The target is the GIY-YIG catalytic domain-containing protein from Alcaligenaceae.

Target sequence: MLVTYIYVYKLNNGCYYVGRTTRPHRRYNQHETGKGSAWTRLHGGAVLVECIPKTVKDEDEADAAENIKTLQLMQRYGWQKVRGGWFCGVDEVQTEKNLRHHGVFDLVAFPPPNPRIR
Starting binder sequence: SILDSMSLAERRRTLAFLIRRFDDEDAIVDFIARLRGGGDEDESDAERRRRAMREMRELFRQLMDYFARNQ

The predicted pose of the binder on its target:
């Protein structure tokens, strides 16, 4: 078992970045010094808004946790506004292709279903 | 595996559920318990919840891999 941190940066323009790290203080410093992701540098104004420890079995489960968070924020804020995990590239056309390749584009591009209590 | 017993429609609904509800531990625990058909009698509630969250993440990974391979 290992502990990984799923972190979320809020950026300018209503944009967000999702990542993970085993060393949250070091990764925060990288974003502060302009050594963060291309998405974070493109939009700027990064403010850490979430950093949650997750206990995972291995790196594959850590990737899954990061990807789940990315897709959830894509549903919430718009898939064009969010990057992270397997969907961390800046280019919107390539991001749509990656979402379609992974079979999840319709899950993040359409309004969420109206939940019903059963 | 649990994935092998799911239809395509069930796989899509499960992925959508996991994306929407992964922050809802009670919903995930209940969902995983139904998939397993029962619990481990010797597990504490805390152990059961931790295991359910781990199994949820693994199921998500399997679904993502499945849809990547079956475009």
């Amino acid at each position: 078992m290992l502990v990984t941190y799923i972190y979320v940066y809020k950026l300018n323009n209503g944009c967000y970045y999702v990542g993970r790290t085993t060393r949250p203080h070091r990764r925060y410093n990288q974003h502060e010094t302009g050594k963060g992701s291309a998405w974070t540098r493109l939009h700027g104004g990064a403010v850490l808004v979430e950093c949650i420890p997750k206990t995972v079995k291995d790196e594959d489960e850590a990737d899954a946790a990061e990807n789940i968070k990315t897709l959830q924020l894509m549903q919430r804020y718009g898939w064009q506004k969010v990057r992270g995990g397997w969907f961390c590239g800046v280019d919107e056309v390539q991001t749509e292709k990656n979402l379609r390749h992974h079979g999840v584009f319709d899950l993040v591009a359409f309004p969420p279903p109206n939940p019903r209590i059963r | 595996s649990i994935l092998d017993s799911m239809s395509l429609a069930e796989r899509r609904r499960t992925l959508a559920f996991l994306i929407r509800r992964f922050d809802d531990e009670d919903a995930i625990v209940d969902f995983i318990a139904r998939l397993r058909g029962g619990g481990d009698e010797d597990e504490s509630d805390a152990e059961r919840r931790r295991r359910a969250m781990r199994e949820m993440r693994e199921l998500f990974r399997q679904l993502m891999d499945y849809f990547a391979r079956n475009q």

Every structure and every outcome described here was computed, and nothing was measured at the bench.

The first mutant carried isoleucine in place of Met64, on the binder's helix 3. The starting design had no reliably modelled placement on the target, so no contacts could be assigned to Met64. The mutant performed on a par with its parent in silico, and the starting sequence remained the best design so far. Ile64 had no dependable placement either. Both side chains are hydrophobic and similar in size, which may be why little changed.

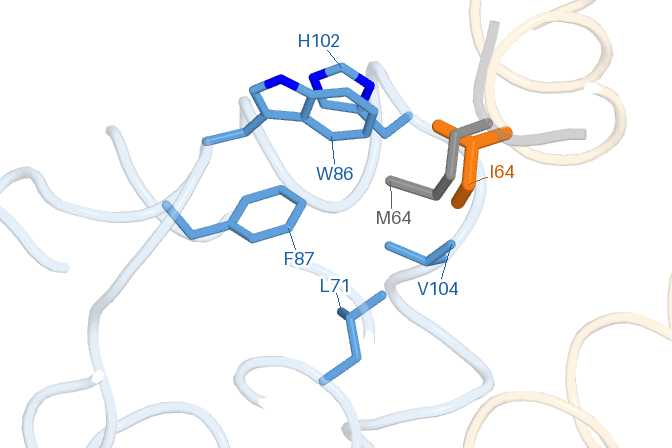
Close-up of isoleucine in place of Met64, with the old side chain in gray, the new one in orange and target residues including Leu71, Trp86, His102 and Val104 in blue. These views use one predicted model apiece and draw its polar contacts as dashes; the description keeps to bonds found in a majority of the models.

The second mutant had tyrosine in place of Asp23, in the loop after helix 1. What Asp23 touched was again unknown. The mutant underperformed the starting design in silico and was set aside. With no trustworthy pose before or after, the contacts cannot explain the loss; the edit did remove a negative charge and add an aromatic ring.

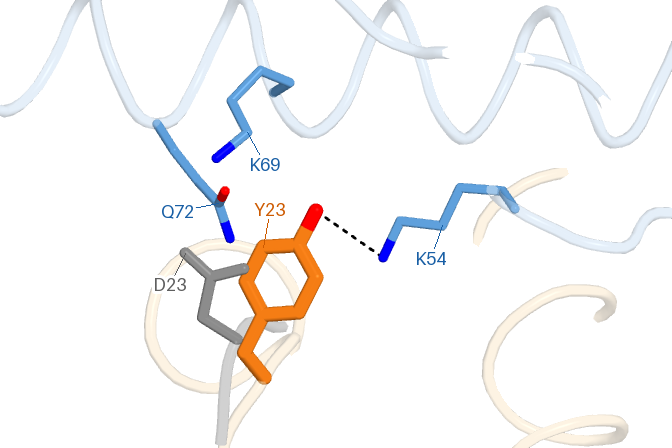
Close-up of tyrosine in place of Asp23, with the target's Lys54, Lys69 and Gln72.

On helix 1, tryptophan was then tried in place of Ile19, whose partners were equally undefined. This mutant also underperformed in silico, leaving the starting design in the lead. Trp19 gained no reliable placement. Tryptophan is much bulkier than isoleucine, so poor fit is a possible reason, but no contacts were available to support it.

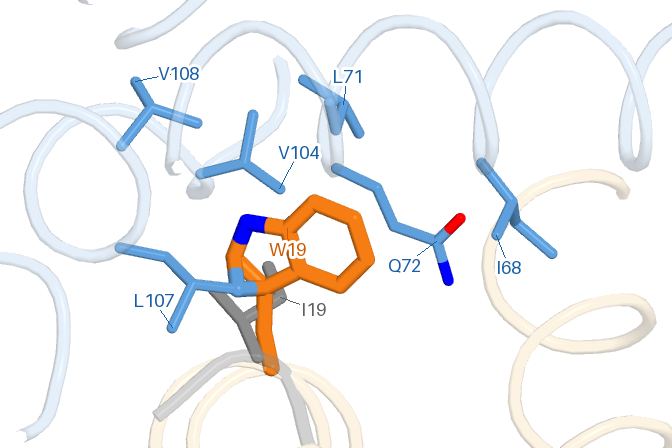
Close-up of tryptophan in place of Ile19, the old binder laid onto the new pose, with target residues including Ile68, Leu71, Gln72 and Leu107.

Near the end of helix 3, threonine took the place of Phe67, another residue without assignable contacts. In silico, the mutant underperformed, and the starting design was kept. Thr67 was no better placed. The edit gave up a large aromatic side chain for a small polar one, though whether that mattered at the interface or within the binder could not be told.

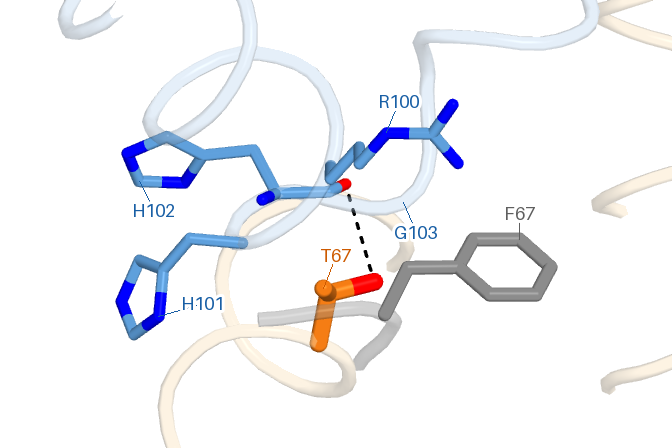
Close-up of threonine in place of Phe67, with the target's Arg100, His101, His102 and Gly103.

At the start of helix 3, isoleucine was placed where Arg50 had been, again with no known contacts for the old residue. This mutant outperformed the starting design in silico by a wide margin and became the best design so far. Ile50 itself made only a slight contact with the target's Thr55. Exchanging a positive charge for a hydrophobic side chain may have helped, but so small a contact does not account for so large a gain.

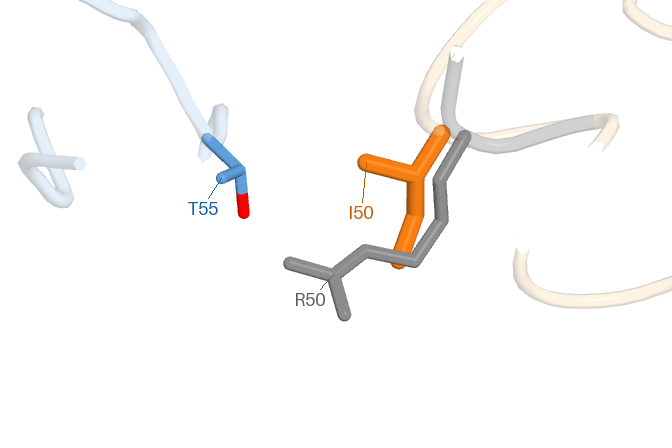
Close-up of isoleucine in place of Arg50, with the target's Thr55.

With Ile50 in place, contacts could be read. Gln71, at the binder's C-terminal end, packed against the target's His101, and the edit here was histidine. The mutant underperformed the best design so far in silico and was not carried forward. His71 kept only a glancing contact with His101, and that weaker packing is a plausible reason.

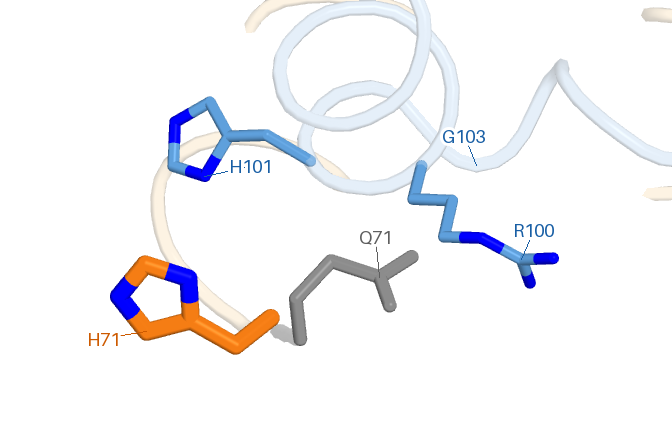
Close-up of histidine in place of Gln71, with the target's Arg100, His101 and Gly103.

Phe60, in the middle of helix 3, lay against Ala64, Asn67, Ile68 and Leu71 on a target helix. Leucine in its place made a mutant that underperformed in silico by a wide margin, so Phe60 stayed. The modelled complex no longer had a dependable pose. Leucine is hydrophobic too, but smaller and without a ring, which suggests that this patch needs the breadth of phenylalanine.

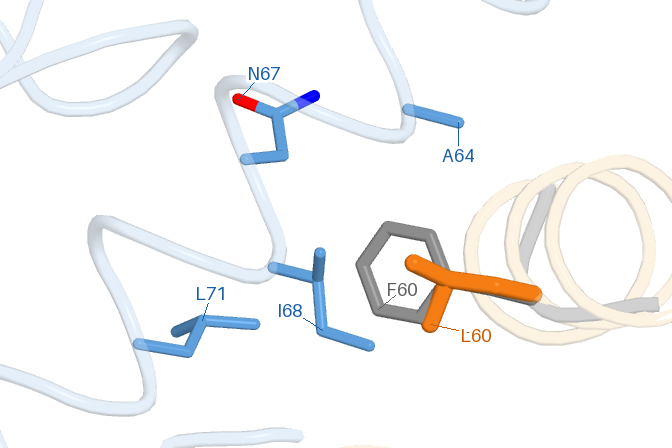
Close-up of leucine in place of Phe60, with the target's Ala64, Asn67, Ile68 and Leu71.

Position 19 was then revisited with leucine. Ile19 was now seen packing against the target's Leu71, Gln72 and Gln75, while its backbone hydrogen-bonded to Gln72. The leucine mutant fell far short of the best design so far, underperforming it heavily in silico, and isoleucine was retained. No reliable placement survived. Since the two side chains are equally greasy, shape rather than hydrophobicity is the likelier issue.

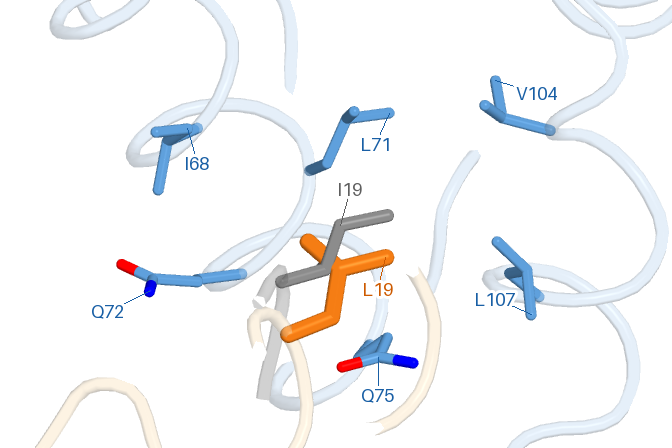
Close-up of leucine in place of Ile19, with target residues including Ile68, Leu71, Gln72 and Gln75.

Two residues along, tyrosine was put in place of Arg21, which had only brushed the target's Gln72. The mutant outperformed its parent in silico and became the best design so far, now with Ile50 and Tyr21. Tyr21 formed a hydrogen bond with Asn114 and packed on Pro115. Nearby, Phe17 and Phe31 reached Ile117 and Arg20 reached Pro115, while Leu15 lost Val104 and Gln71 lost His101. An aromatic ring with a polar hydroxyl suits a neighborhood of proline and asparagine, a likely reason for the gain.

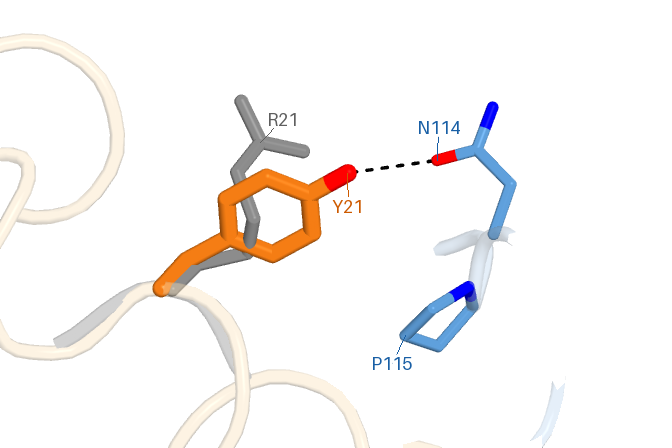
Close-up of tyrosine in place of Arg21, with the target's Asn114 and Pro115.

Phe17, on the same helix, packed on the target's Ile117, and leucine was tried in its place. The mutant ran level with the best design so far in silico, which therefore stood. Leu17 touched both Pro115 and Ile117. Tyr21 exchanged its bond to Asn114 for one to the backbone of Pro115, and Arg13 bonded to the backbone of Arg116, but Phe22 lost Gln72. Either hydrophobic side chain seems to serve here.

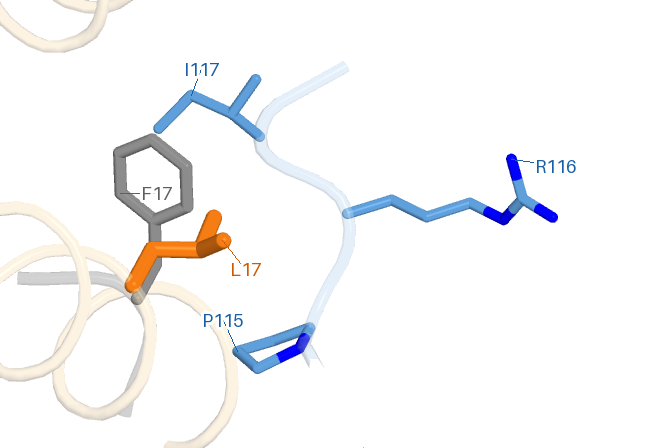
Close-up of leucine in place of Phe17, with the target's Pro115, Arg116 and Ile117.

In the loop after helix 1, Phe22 packed against the target's Ile68, Lys69 and Gln72. Methionine there gave a mutant that underperformed in silico by a wide margin, and it was dropped. Yet Met22 packed on the same three residues, and Gln71 even regained His101. The listed contacts thus do not explain the drop; the loss of the aromatic ring may.

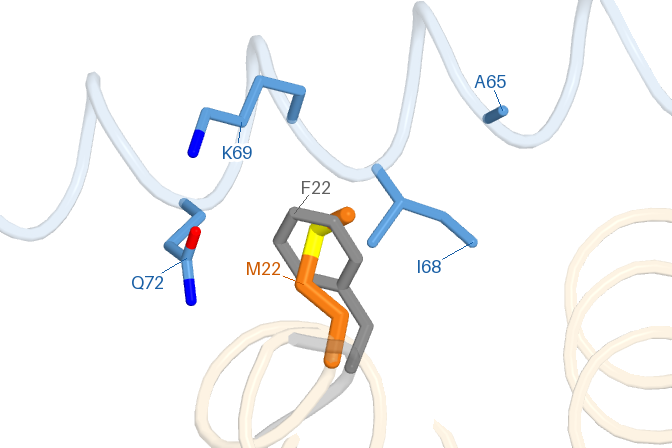
Close-up of methionine in place of Phe22, with the target's Ala65, Ile68, Lys69 and Gln72.

Arginine was next placed at Ile19, which still packed on Leu71, Gln72 and Gln75 and held its backbone bond to Gln72. In silico this mutant underperformed badly, and Ile19 was kept. The dependable pose vanished with the edit. A long, charged side chain is a poor match for a spot where isoleucine had rested partly on Leu71, which probably contributed.

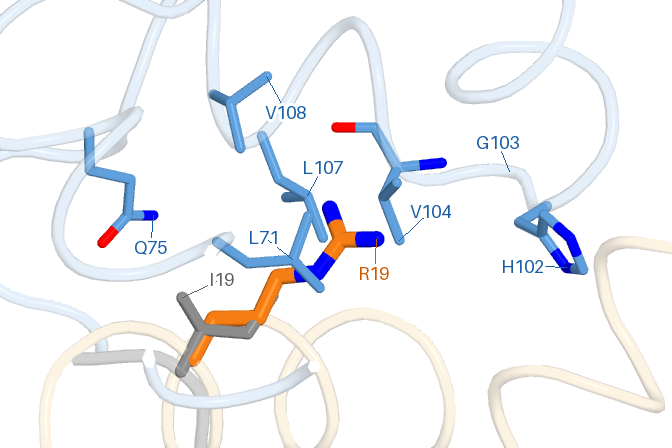
Close-up of arginine in place of Ile19, the mutant laid onto the earlier design's pose, with target residues including Leu71, Gln75, Val104 and Leu107.

One turn earlier on helix 1, Leu15 packed on the target's Leu107, and phenylalanine was substituted for it. The mutant underperformed in silico, so the best design so far held. Phe15 actually touched more, reaching Val104 as well as Leu107, and Arg12 formed a salt bridge with Asp106. However, Ile19 lost its backbone bond to Gln72, and Met64 moved from Val104 to Asn67. The larger ring may have cost more in its surroundings than it earned.

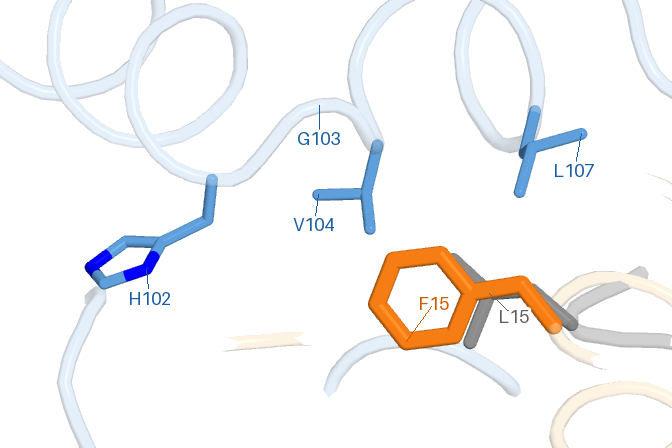
Close-up of phenylalanine in place of Leu15, with the target's His102, Gly103, Val104 and Leu107.

Valine was also tested in place of Ile19, whose contacts with Leu71, Gln72 and Gln75 were unchanged in the parent. It, too, underperformed by a wide margin in silico and was rejected. Val19 packed on Leu71 and Leu107 but no longer on either glutamine, and its backbone bond to Gln72 was gone. Tyr21 lost Asn114 and Phe17 lost Ile117. Valine is only slightly smaller than isoleucine, so this position appears sensitive to size.

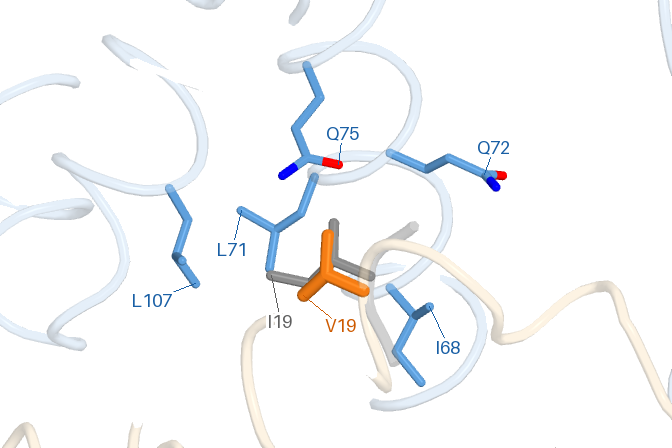
Close-up of valine in place of Ile19, with the target's Ile68, Leu71, Gln72, Gln75 and Leu107.

On helix 3, Arg61 made slight contact with the target's Asp60 and Ala64, and methionine was put in its place. The mutant underperformed in silico and went no further. Met61 packed more fully, on Asp60, Glu61 and Ala64, but two of those residues are acidic. Giving up a positive charge beside them is a reasonable explanation.

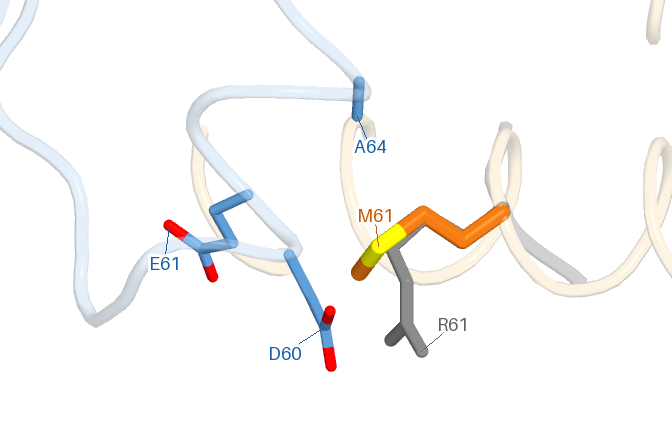
Close-up of methionine in place of Arg61, with the target's Asp60, Glu61 and Ala64.

Arg57, also on helix 3, had a fuller role: a salt bridge with the target's Glu61, a hydrogen bond to the backbone of Thr55, and packing on Val56, Glu61 and Ala65. The edit was tyrosine. This mutant outperformed the best design so far by a wide margin in silico and replaced it, adding Tyr57 to Ile50 and Tyr21. Tyr57 packed on Val56, Glu61, Ala64, Ala65 and Ile68. Phe22 gained Lys54 and Ala65 but lost Gln72, Tyr21 lost Pro115, and Asp23 came near Glu50, a like charge. Broader aromatic packing on a largely hydrophobic patch apparently outweighed the lost salt bridge.

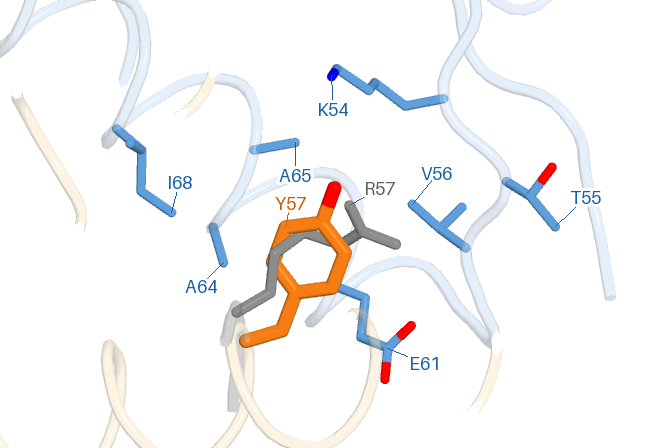
Close-up of tyrosine in place of Arg57, with target residues including Val56, Glu61, Ala64, Ala65 and Ile68.

Arg20, on helix 1, met the target through its backbone, which hydrogen-bonded to Gln72. Glutamate in its place reversed the side chain's charge. In silico the mutant was a match for the best design so far, with no clear advantage, and arginine stayed. Glu20 kept the same backbone bond, and Met64 picked up Leu71. A contact made by the backbone need not depend on the side chain, which fits the flat result.

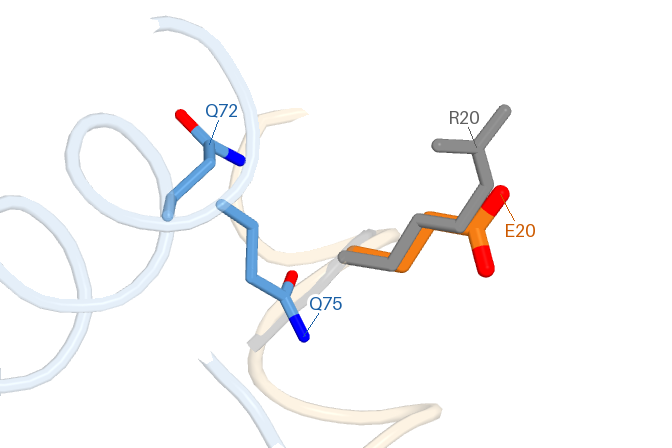
Close-up of glutamate in place of Arg20, with the target's Gln72 and Gln75.

Valine was then tried in place of Leu15, which packed on Leu107. The mutant came out about even with its parent in silico, and the parent was retained. Val15 just grazed Leu107, and Met64 lost His102. The shorter side chain evidently gave up some packing, but apparently not enough to matter in the prediction.

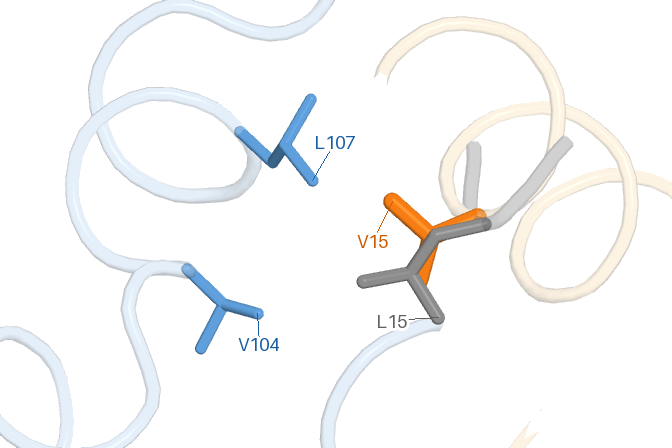
Close-up of valine in place of Leu15, with the target's Val104 and Leu107.

Beside it, Ala16 only skimmed Leu107, and leucine was introduced there. The mutant underperformed in silico by a wide margin, and alanine was kept. Leu16 made faint contact with Val104 and Leu107. Meanwhile Leu15 lost Leu107, and Ile19 lost its packing on Gln72 and swapped its backbone bond from Gln72 to Gln75, though Arg20 gained Leu107 and Pro112. The added bulk probably disturbed better contacts next to it.

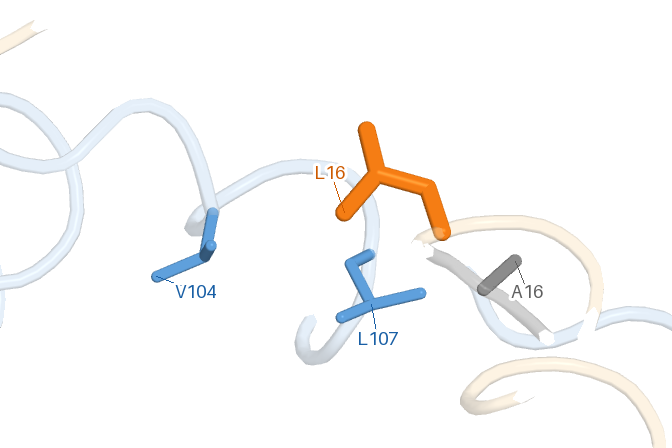
Close-up of leucine in place of Ala16, with the target's Val104 and Leu107.

The best design overall was therefore the mutant combining Ile50, Tyr21 and Tyr57, which outperformed the starting design by a wide margin in silico.

Final binder sequence: SILDSMSLAERRRTLAFLIRYFDDEDAIVDFIARLRGGGDEDESDAERRIRAMREMYELFRQLMDYFARNQ

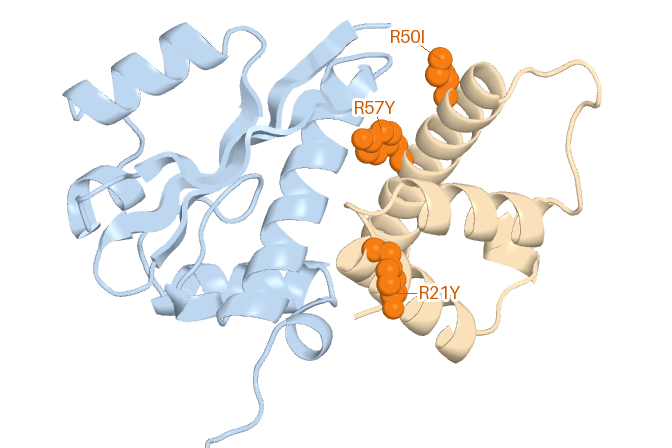
The whole final complex, with the target in pale blue, the binder in pale orange and the side chains that differ from the start as orange spheres.

Taken together, the predictions favored a binder that laid two helices and the loop after the first against the target's helical surface around Ala64, Ile68, Leu71 and Gln72. On helix 3, positions 57 and 60 called for broad aromatic side chains: tyrosine surpassed arginine at 57, and leucine could not replace phenylalanine at 60. Phe22 in the loop looked similarly aromatic in its needs, since methionine failed despite touching the same residues.

Position 19 was the strictest. Isoleucine was favored over leucine, valine and arginine, and over tryptophan too, although that was tried before a reliable pose existed. Its neighbors were more varied: position 15 accepted leucine or valine but not phenylalanine, position 16 favored small alanine over leucine, position 17 took phenylalanine or leucine, and position 20 tolerated either charge while its backbone held Gln72.

Polar residues counted where they had partners. Arg61 was favored beside Asp60 and Glu61, and Gln71 was favored over histidine against His101. Arg54 formed a salt bridge with Glu61 in the final model, but it was never varied. Tyr21 improved on arginine, though its contacts shifted between models, and the benefit of Ile50 was large but poorly explained. The habits to avoid were trimming the aromatic residues that cover the helical patch, adding bulk along helix 1 where it touches Leu107, and removing positive charge beside the target's acidic residues unless, as at position 57, wider packing might repay the loss.